Engineer: The target is a bacterial cyclic nucleotide-binding domain-containing protein, with this sequence: MIDKNILKDLAYFKDLTDEQIGKIAEIANERSVSKGEYITKQGETATALYIVISGRVAVEIDLPRGRKIAIDFVEKGGFFGWSALVSPHVLTASCLSPDNTDLAELPQGPLRALLAADDTLRAAIMEMLAHLIANRLSDTRLQLSYLLGWD

The starting binder is a nanobody: QVQLVESGGGSVQAGGSLRLSCAASGSTSSIWAVGWFRQAPGKEREGVAALSLVIDKAYYADSVKGRFTVSLDNAKNTVYLQMNSLKPEDTALYYCAAVSRGPRRPLPPEEYDYWGQGTQVTVSA

Modelled complex:
Amino acid sequence: MIDKNILKDLAYFKDLTDEQIGKIAEIANERSVSKGEYITKQGETATALYIVISGRVAVEIDLPRGRKIAIDFVEKGGFFGWSALVSPHVLTASCLSPDNTDLAELPQGPLRALLAADDTLRAAIMEMLAHLIANRLSDTRLQLSYLLGWD
Amino acid sequence: QVQLVESGGGSVQAGGSLRLSCAASGSTSSIWAVGWFRQAPGKEREGVAALSLVIDKAYYADSVKGRFTVSLDNAKNTVYLQMNSLKPEDTALYYCAAVSRGPRRPLPPEEYDYWGQGTQVTVSA
Repeated sequence: MIDKNILKDLAYFKDLTDEQIGKIAEIANERSVSKGEYITKQGETATALYIVISGRVAVEIDLPRGRKIAIDFVEKGGFFGWSALVSPHVLTASCLSPDNTDLAELPQGPLRALLAADDTLRAAIMEMLAHLIANRLSDTRLQLSYLLGWD
Repeated sequence: QVQLVESGGGSVQAGGSLRLSCAASGSTSSIWAVGWFRQAPGKEREGVAALSLVIDKAYYADSVKGRFTVSLDNAKNTVYLQMNSLKPEDTALYYCAAVSRGPRRPLPPEEYDYWGQGTQVTVSA
């Protein structure tokens, strides 16, 4: 359980009722992560949806020869770990805290139960995830086009 | 935050070789490309070589092609510039630079966000 006032000002929650925000706050855990620590790792089971309360998170993928590259940064108010809600629930990227970061952690089981019980909340959360995924896809395609132009 | 530290500069006679090092620290997974730049007295800073860390592709200015080679030591987070067959016109202050999120073009200085302090290379006739 966390203070629902932390969640009220999130842009993605602006259309939720106080009761719905309260239900999210009830299942949420506070999590503080030190600089350099991983929150999630590519290939592992997605156990939670995360919200950045302060700090930021780097989204990394593995490249050949042991290299890692950040493909995105998740800022305050942003979400990551949405594989918890998207089959097959396997993380497609790792998430690293480049700075000290505070998160709200929404465990997969309670979160999915909450969304199953409230269709309006489920629709709002899934619309939010569609926007987040679309934006990451757009950003990644733009970055790839720049690298392909190196001739 | 990324910090870059160059080393390996010095004085050498024409035809000689030097290897510059660019050690990166901080959020190094955020670096998509590293570039080497140089500035001779009274001239504008110009791109020499660049390496994409994402697609593992190097690019060179025409004036150094075949003489200079860029490479990466991933374990040390260090990019090298091997400079062979050095000429007096290679005399300059050499900088390494890095960019997060794919640069549009490999050699223009304005494409790069993080800069080292530079290391001097002097090539005598």

Numbering runs sequentially along each chain rather than following an antibody scheme. Where does the nanobody sit?

Analyst: It covers target strands bearing Glu60, Arg67, Ile69, Ala70 and Phe73, a helix bearing Gln143, Tyr146 and Leu147, and Trp150 in the loop beyond. All the structures and binding effects here are computer predictions, not laboratory measurements.

Engineer: How do leucine in place of Ser29, histidine in place of Arg101 and lysine in place of Arg105 affect recognition?

Analyst: Predicted recognition suffers. In CDR1, Ser29 hydrogen-bonds to the target's Glu60 and pairs backbones with Ala70. In CDR3, Arg101 forms a salt bridge with target Asp72, while Arg105 only grazes Trp150. Leucine lacks the hydroxyl and histidine is shorter and mostly uncharged, so either could cost a polar link, though the variant has no reliable pose to show it.

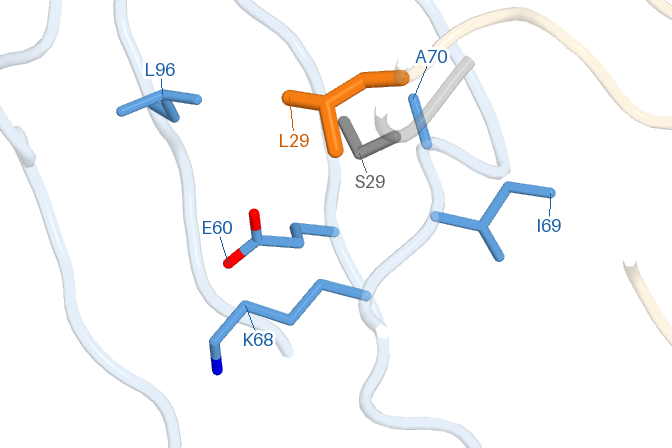
Leucine in place of Ser29 near target Glu60 and Ala70, with the old side chain gray, the new one orange and target residues blue. Throughout, dashed lines are the polar contacts of just the one model drawn; a bond that most other predictions lack is treated as absent in the text.

Engineer: Does combining leucine in place of Trp32, valine in place of Arg104 and arginine in place of Pro106 improve binding?

Analyst: No, predicted binding is far worse, and the placement becomes uncertain. The binder's Trp32 spans strand and helix, touching Ile69, Ile71, Gln143 and Leu147, and leucine probably cannot fill that space. Arg104 normally rests on the target's Tyr146 and Pro106 on its Trp150, so any of the three could contribute.

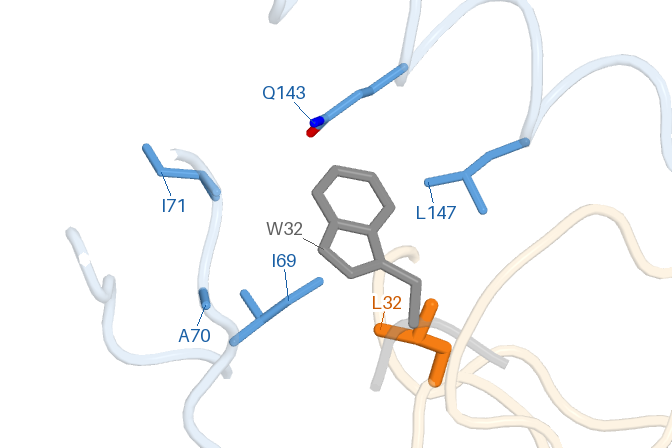
Leucine in place of Trp32, among target Ile69, Ile71, Gln143 and Leu147.

Engineer: Hypothetically, would glutamate in place of Ser29, aspartate in place of Ser30 and glycine in place of Ala50 make binding worse or better?

Analyst: Much worse, by prediction, with no dependable pose. The new acids would lie near the target's negative Glu60 and nonpolar Phe73, respectively, both plausibly poor matches. Glycine also removes the CDR2 methyl group that meets target Trp150.

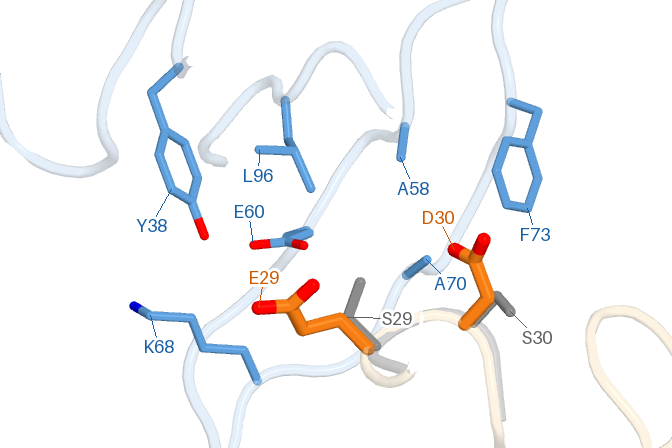
Glutamate in place of Ser29 and aspartate in place of Ser30, overlaid on the earlier pose near target Glu60 and Phe73.

Engineer: Can you tell me whether binding gets worse or better with valine in place of Ala33 and tryptophan in place of Ala58?

Analyst: Better, the model suggests, so this becomes the parent sequence. Valine keeps alanine's contact with target Trp150 and offers more nonpolar surface. The binder's position 58 had no steady contact and now brushes the same ring, while its Arg101 slips off Gln143. A snugger fit around Trp150 may explain the gain, but neither mutation can be credited alone.

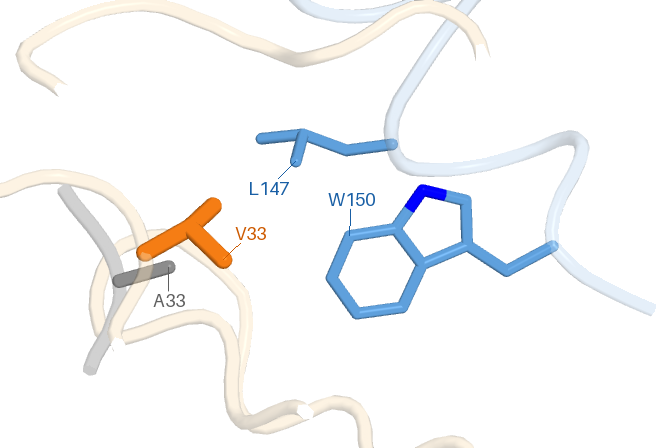
Valine in place of Ala33, beside target Leu147 and Trp150.

Engineer: What do tyrosine in place of Ser30 and histidine in place of Asp113 do to recognition?

Analyst: Predicted recognition looks essentially the same, so the parent sequence stays. Tyrosine adds target Ala70 to serine's contact with Phe73, and position 113 in CDR3 has no steady partner either way. The binder's Arg101 also gains contacts with Asp139 and Gln143, yet these additions bring no clear benefit.

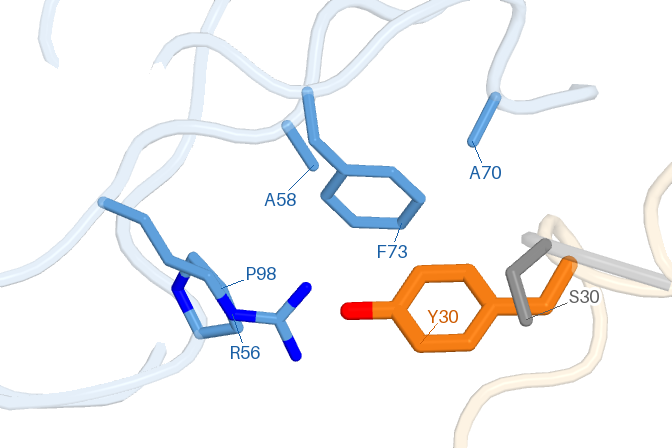
Tyrosine in place of Ser30, near target Ala70 and Phe73.

Engineer: Does binding improve with asparagine in place of Ser30, arginine in place of Ile55 and aspartate in place of Gly102?

Analyst: No, it is predicted to fall sharply, with no trustworthy pose. Ile55 in CDR2 lies against the target's Leu147 and Leu148, and the backbone of Gly102 in CDR3 hydrogen-bonds to its Gln143. Burying charges against this largely nonpolar helix face could be costly. Asparagine's effect beside target Phe73 is unclear.

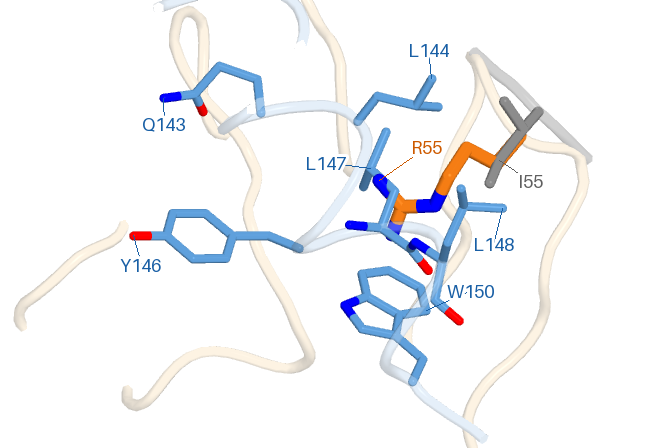
Arginine in place of Ile55, overlaid on the earlier pose near target Leu147 and Leu148.

Engineer: Would glycine in place of Ser29 and alanine in place of Trp58 make the binder worse or better?

Analyst: Far worse, in the model. Glycine keeps the backbone pairing with target Ala70 but loses serine's bond to Glu60 and its contact with Lys68, and neighbouring Ser30 leaves Phe73. Position 58 still skims target Trp150. That points toward serine anchoring CDR1, though losing the tryptophan may also matter.

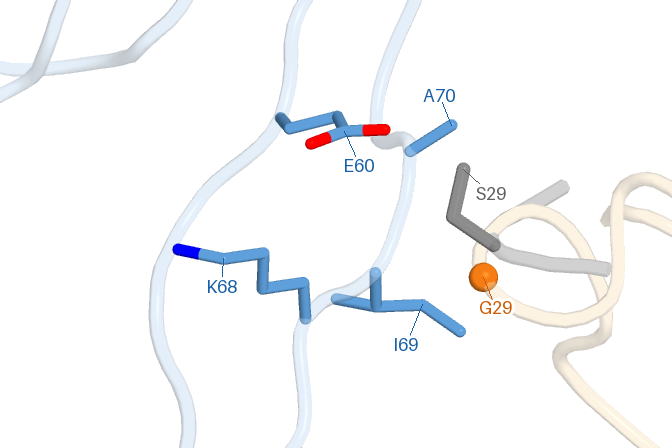
Glycine in place of Ser29, beside target Glu60, Lys68 and Ala70.

Engineer: Is binding worse or better with tyrosine in place of Ser30 and alanine in place of both Gly102 and Pro108?

Analyst: Better, according to the prediction, and all three enter the parent sequence. Ala102 keeps the backbone bond to target Gln143 and adds packing against Gln143, Tyr146 and Leu147. Tyr30 again meets Ala70 and Phe73, while position 108 has no steady contact before or after. The binder's Pro103 also gains a backbone bond to Trp150. Since Tyr30 appeared in a neutral variant, a methyl group filling a gap at 102 is an appealing, unproven explanation.

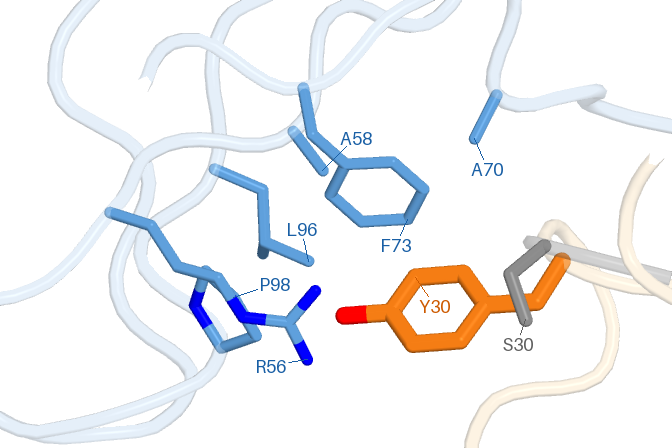
Tyrosine in place of Ser30, with target Arg56, Ala70 and Phe73.

Engineer: How does recognition respond to aspartate in place of Ser29, lysine in place of Ala102 and phenylalanine in place of Pro106?

Analyst: Predicted recognition suffers badly, and no firm pose emerges. Aspartate may repel the target's Glu60, lysine may crowd the helix where alanine fits, and phenylalanine replaces a compact, rigid residue against target Trp150.

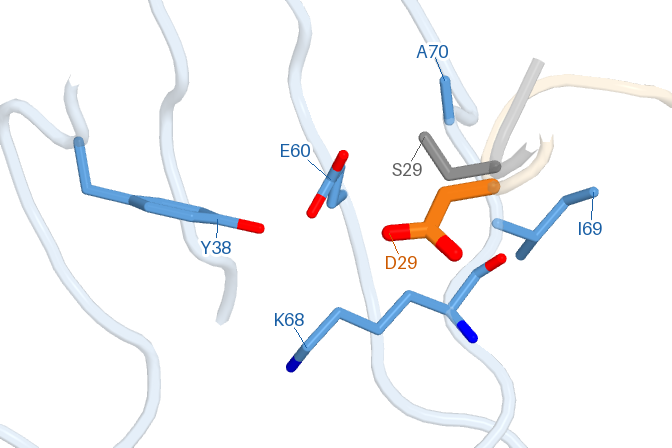
Aspartate in place of Ser29, overlaid on the earlier pose near target Glu60 and Lys68.

Engineer: Does valine in place of Leu51, with phenylalanine in place of both Ser52 and Ala102, improve binding?

Analyst: No, computed binding is much worse, and the pose is unresolved. In CDR2, Leu51 hardly reaches target Trp150, but Ser52 sits against it. Both phenylalanines replace small residues already touching the target, so I suspect overcrowding.

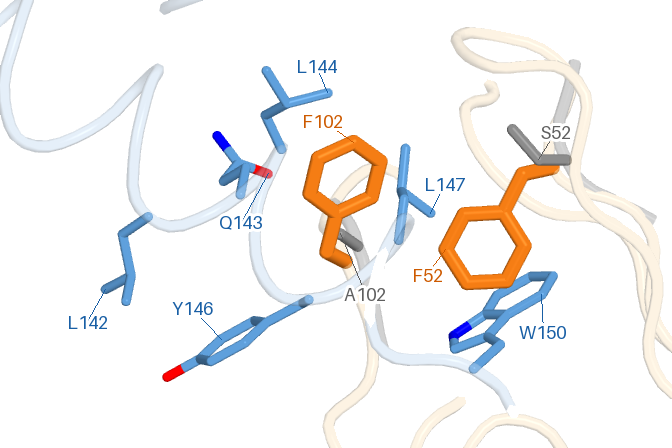
Phenylalanine in place of Ala102 and Ser52, overlaid on the earlier pose near target Tyr146, Leu147 and Trp150.

Engineer: Hypothetically, would arginine in place of Lys57 and leucine in place of Pro106 weaken or strengthen binding?

Analyst: They are predicted to weaken it greatly. Lys57 in CDR2 lies on the target's Leu148 and Trp150, whereas arginine finds no steady partner here. Leu106 still touches Trp150, but the binder's distant Ser29 loses its links to Glu60, Lys68 and Ala70. The binder appears to shift, perhaps because proline was holding CDR3 in shape.

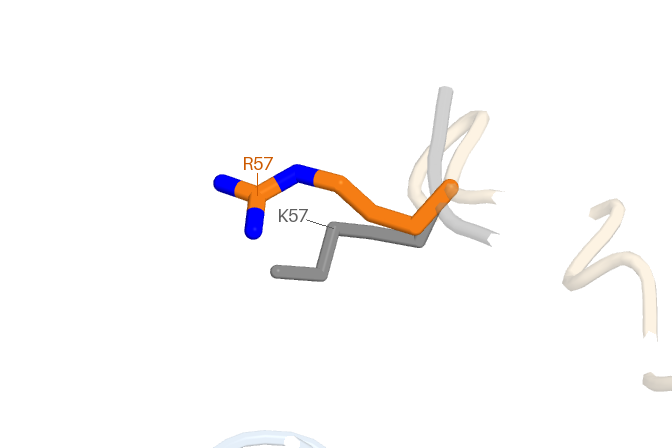
Arginine in place of Lys57, with the old binder overlaid on the new pose and no target residue near enough to draw.

Engineer: Can you tell me how binding fares with arginine in place of Lys57, threonine in place of Tyr59 and histidine in place of Asp113?

Analyst: It is predicted to be better, making this the parent sequence. Arg57 retains lysine's packing, adds target Leu147 and hydrogen-bonds to that residue's backbone, as suits a positive group at a helix end. Thr59 touches Trp150 as tyrosine did, His113 has no steady contact, and the binder's Arg101 gains a salt bridge to Asp139. Credit is shared, but arginine can evidently fit, which casts more suspicion on Leu106 in the previous variant.

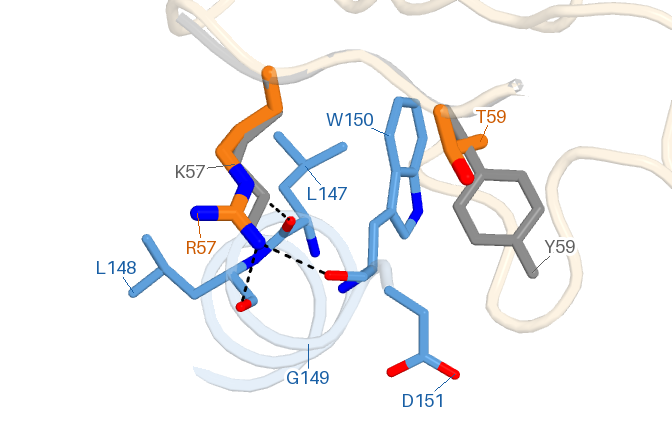
Arginine in place of Lys57 and threonine in place of Tyr59, near target Leu147, Leu148 and Trp150.

Engineer: What is the effect on recognition of aspartate in place of Ser29 and tyrosine in place of Ser52?

Analyst: Modelled recognition drops steeply, leaving no credible pose. Both serines seem suited to their surroundings: aspartate would face the like charge of target Glu60, and tyrosine would need extra room against Trp150.

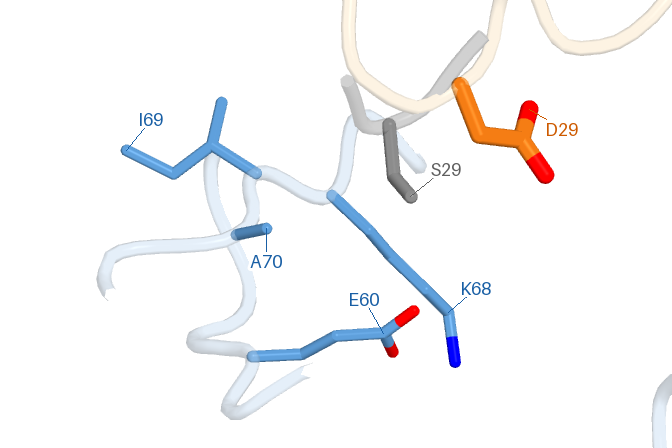
Aspartate in place of Ser29, beside target Glu60, Lys68 and Ile69.

Engineer: Do leucine in place of Ala50, isoleucine in place of Leu53 and leucine in place of Pro106 improve binding?

Analyst: No, expected binding is far worse, and the binder cannot be placed with confidence. The two new leucines add bulk around target Trp150. Leu53 in CDR2 rests on target Arg67 and bonds to it through the backbone, an arrangement that isoleucine's earlier branching might disturb.

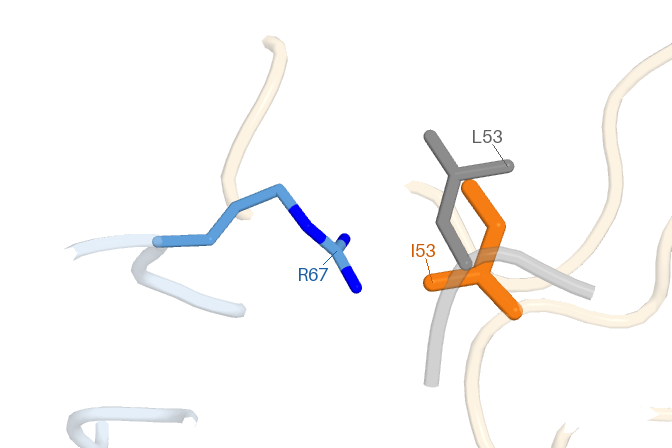
Isoleucine in place of Leu53, overlaid on the earlier pose beside target Arg67.

Engineer: Would lysine in place of Arg57, leucine in place of Arg101 and proline in place of Arg104 make binding worse or better?

Analyst: Much worse, as computed, with an uncertain pose. Leucine cannot form the salt bridge to target Asp139, and proline may bend CDR3 away from Tyr146. Lysine might lose the bond to Leu147, but earlier parent sequences tolerate it, so I lean toward the CDR3 mutations.

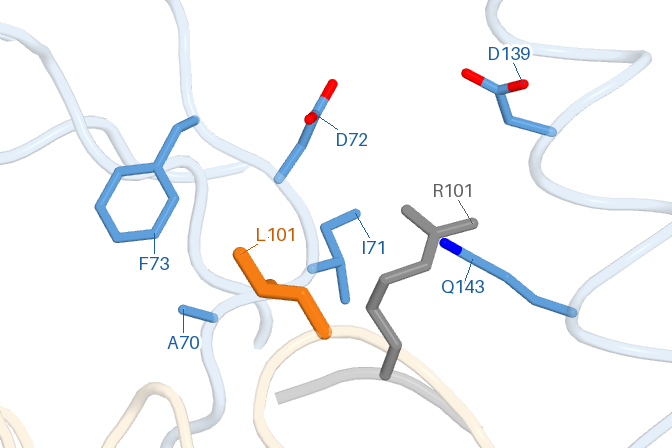
Leucine in place of Arg101, near target Asp72, Asp139 and Gln143.

Engineer: Does binding get worse or better with histidine in place of Leu53, threonine in place of Arg101 and asparagine in place of Arg104?

Analyst: Far worse, the prediction says, without a settled pose. The short replacements probably cannot reach target Asp139 or cover Tyr146 as the arginines do. Histidine also puts a polar ring where leucine lies along target Arg67.

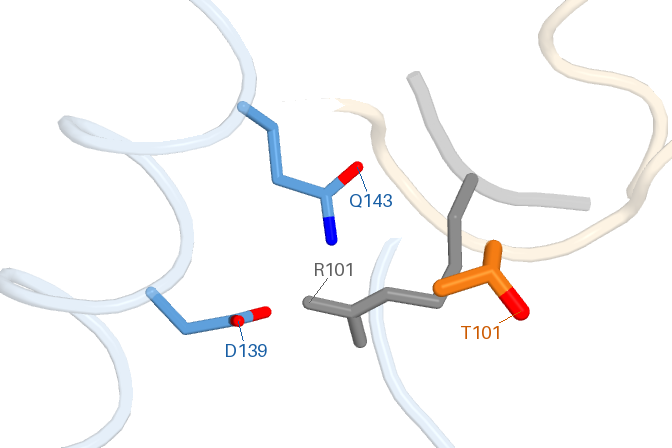
Threonine in place of Arg101, overlaid on the earlier pose near target Asp139 and Gln143.

Engineer: How is recognition affected by aspartate in place of Tyr30, phenylalanine in place of Ile55 and histidine in place of Pro106?

Analyst: Predicted recognition suffers greatly, and no clear pose remains. Aspartate brings charge to the target's nonpolar Ala70 and Phe73, phenylalanine may fit poorly against Leu147 and Leu148, and histidine gives up proline's rigidity beside Trp150.

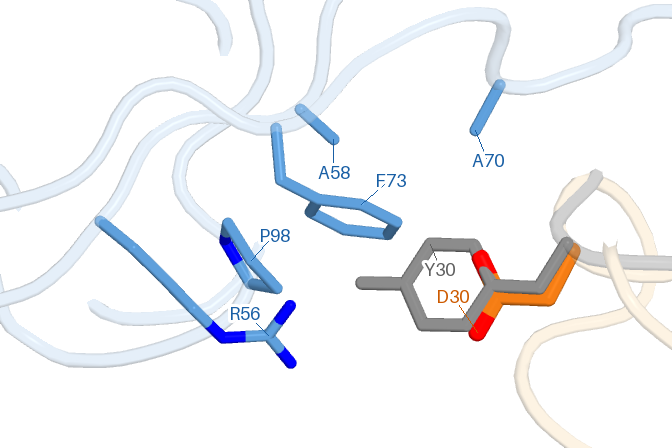
Aspartate in place of Tyr30, near target Ala70 and Phe73.

Engineer: Which design comes out best overall?

Analyst: The one carrying Tyr30, Val33, Arg57, Trp58, Thr59, Ala102, Ala108 and His113. It is predicted to bind far better than the starting nanobody, with a confidently modelled interface: QVQLVESGGGSVQAGGSLRLSCAASGSTSYIWVVGWFRQAPGKEREGVAALSLVIDRWTYADSVKGRFTVSLDNAKNTVYLQMNSLKPEDTALYYCAAVSRAPRRPLAPEEYHYWGQGTQVTVSA

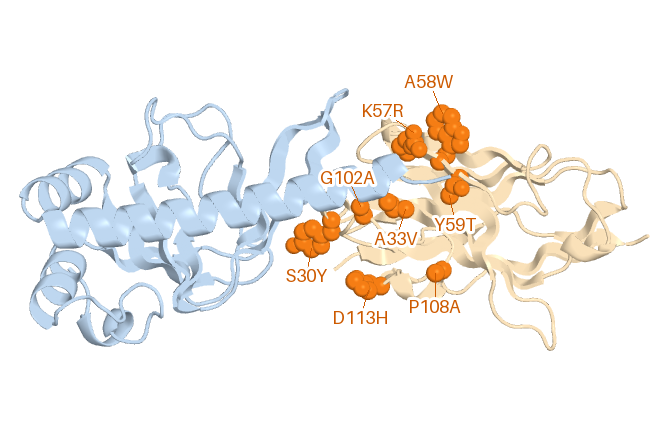
The final complex, with the target pale blue, the binder pale orange and side chains that differ from the start as orange spheres.

Engineer: So what does this target want from a binder?

Analyst: Along the target's strands, the predictions favor a small hydrogen-bonding serine at binder position 29 for Glu60, with Trp32 bridging to the helix and Leu53 against Arg67. Tyrosine fits at 30 but shows no clear benefit by itself. Along the helix, they favor aliphatic Val54 and Ile55 on Leu147, a small alanine at 102, and long arginines at 57, 101 and 104 for the helix end, Asp139 and Tyr146. Around the target's Trp150, they favor compact residues: Val33, Ala50, Ser52, Thr59, Pro103 and Pro106.

They disfavor acids at 29 and 30, bulk at 50 and 52, charge at 55, large or charged residues at 102, and replacing Trp32, Arg101, Arg104 or Pro106. Every variant combines mutations, so these preferences remain inferences from shared predicted outcomes.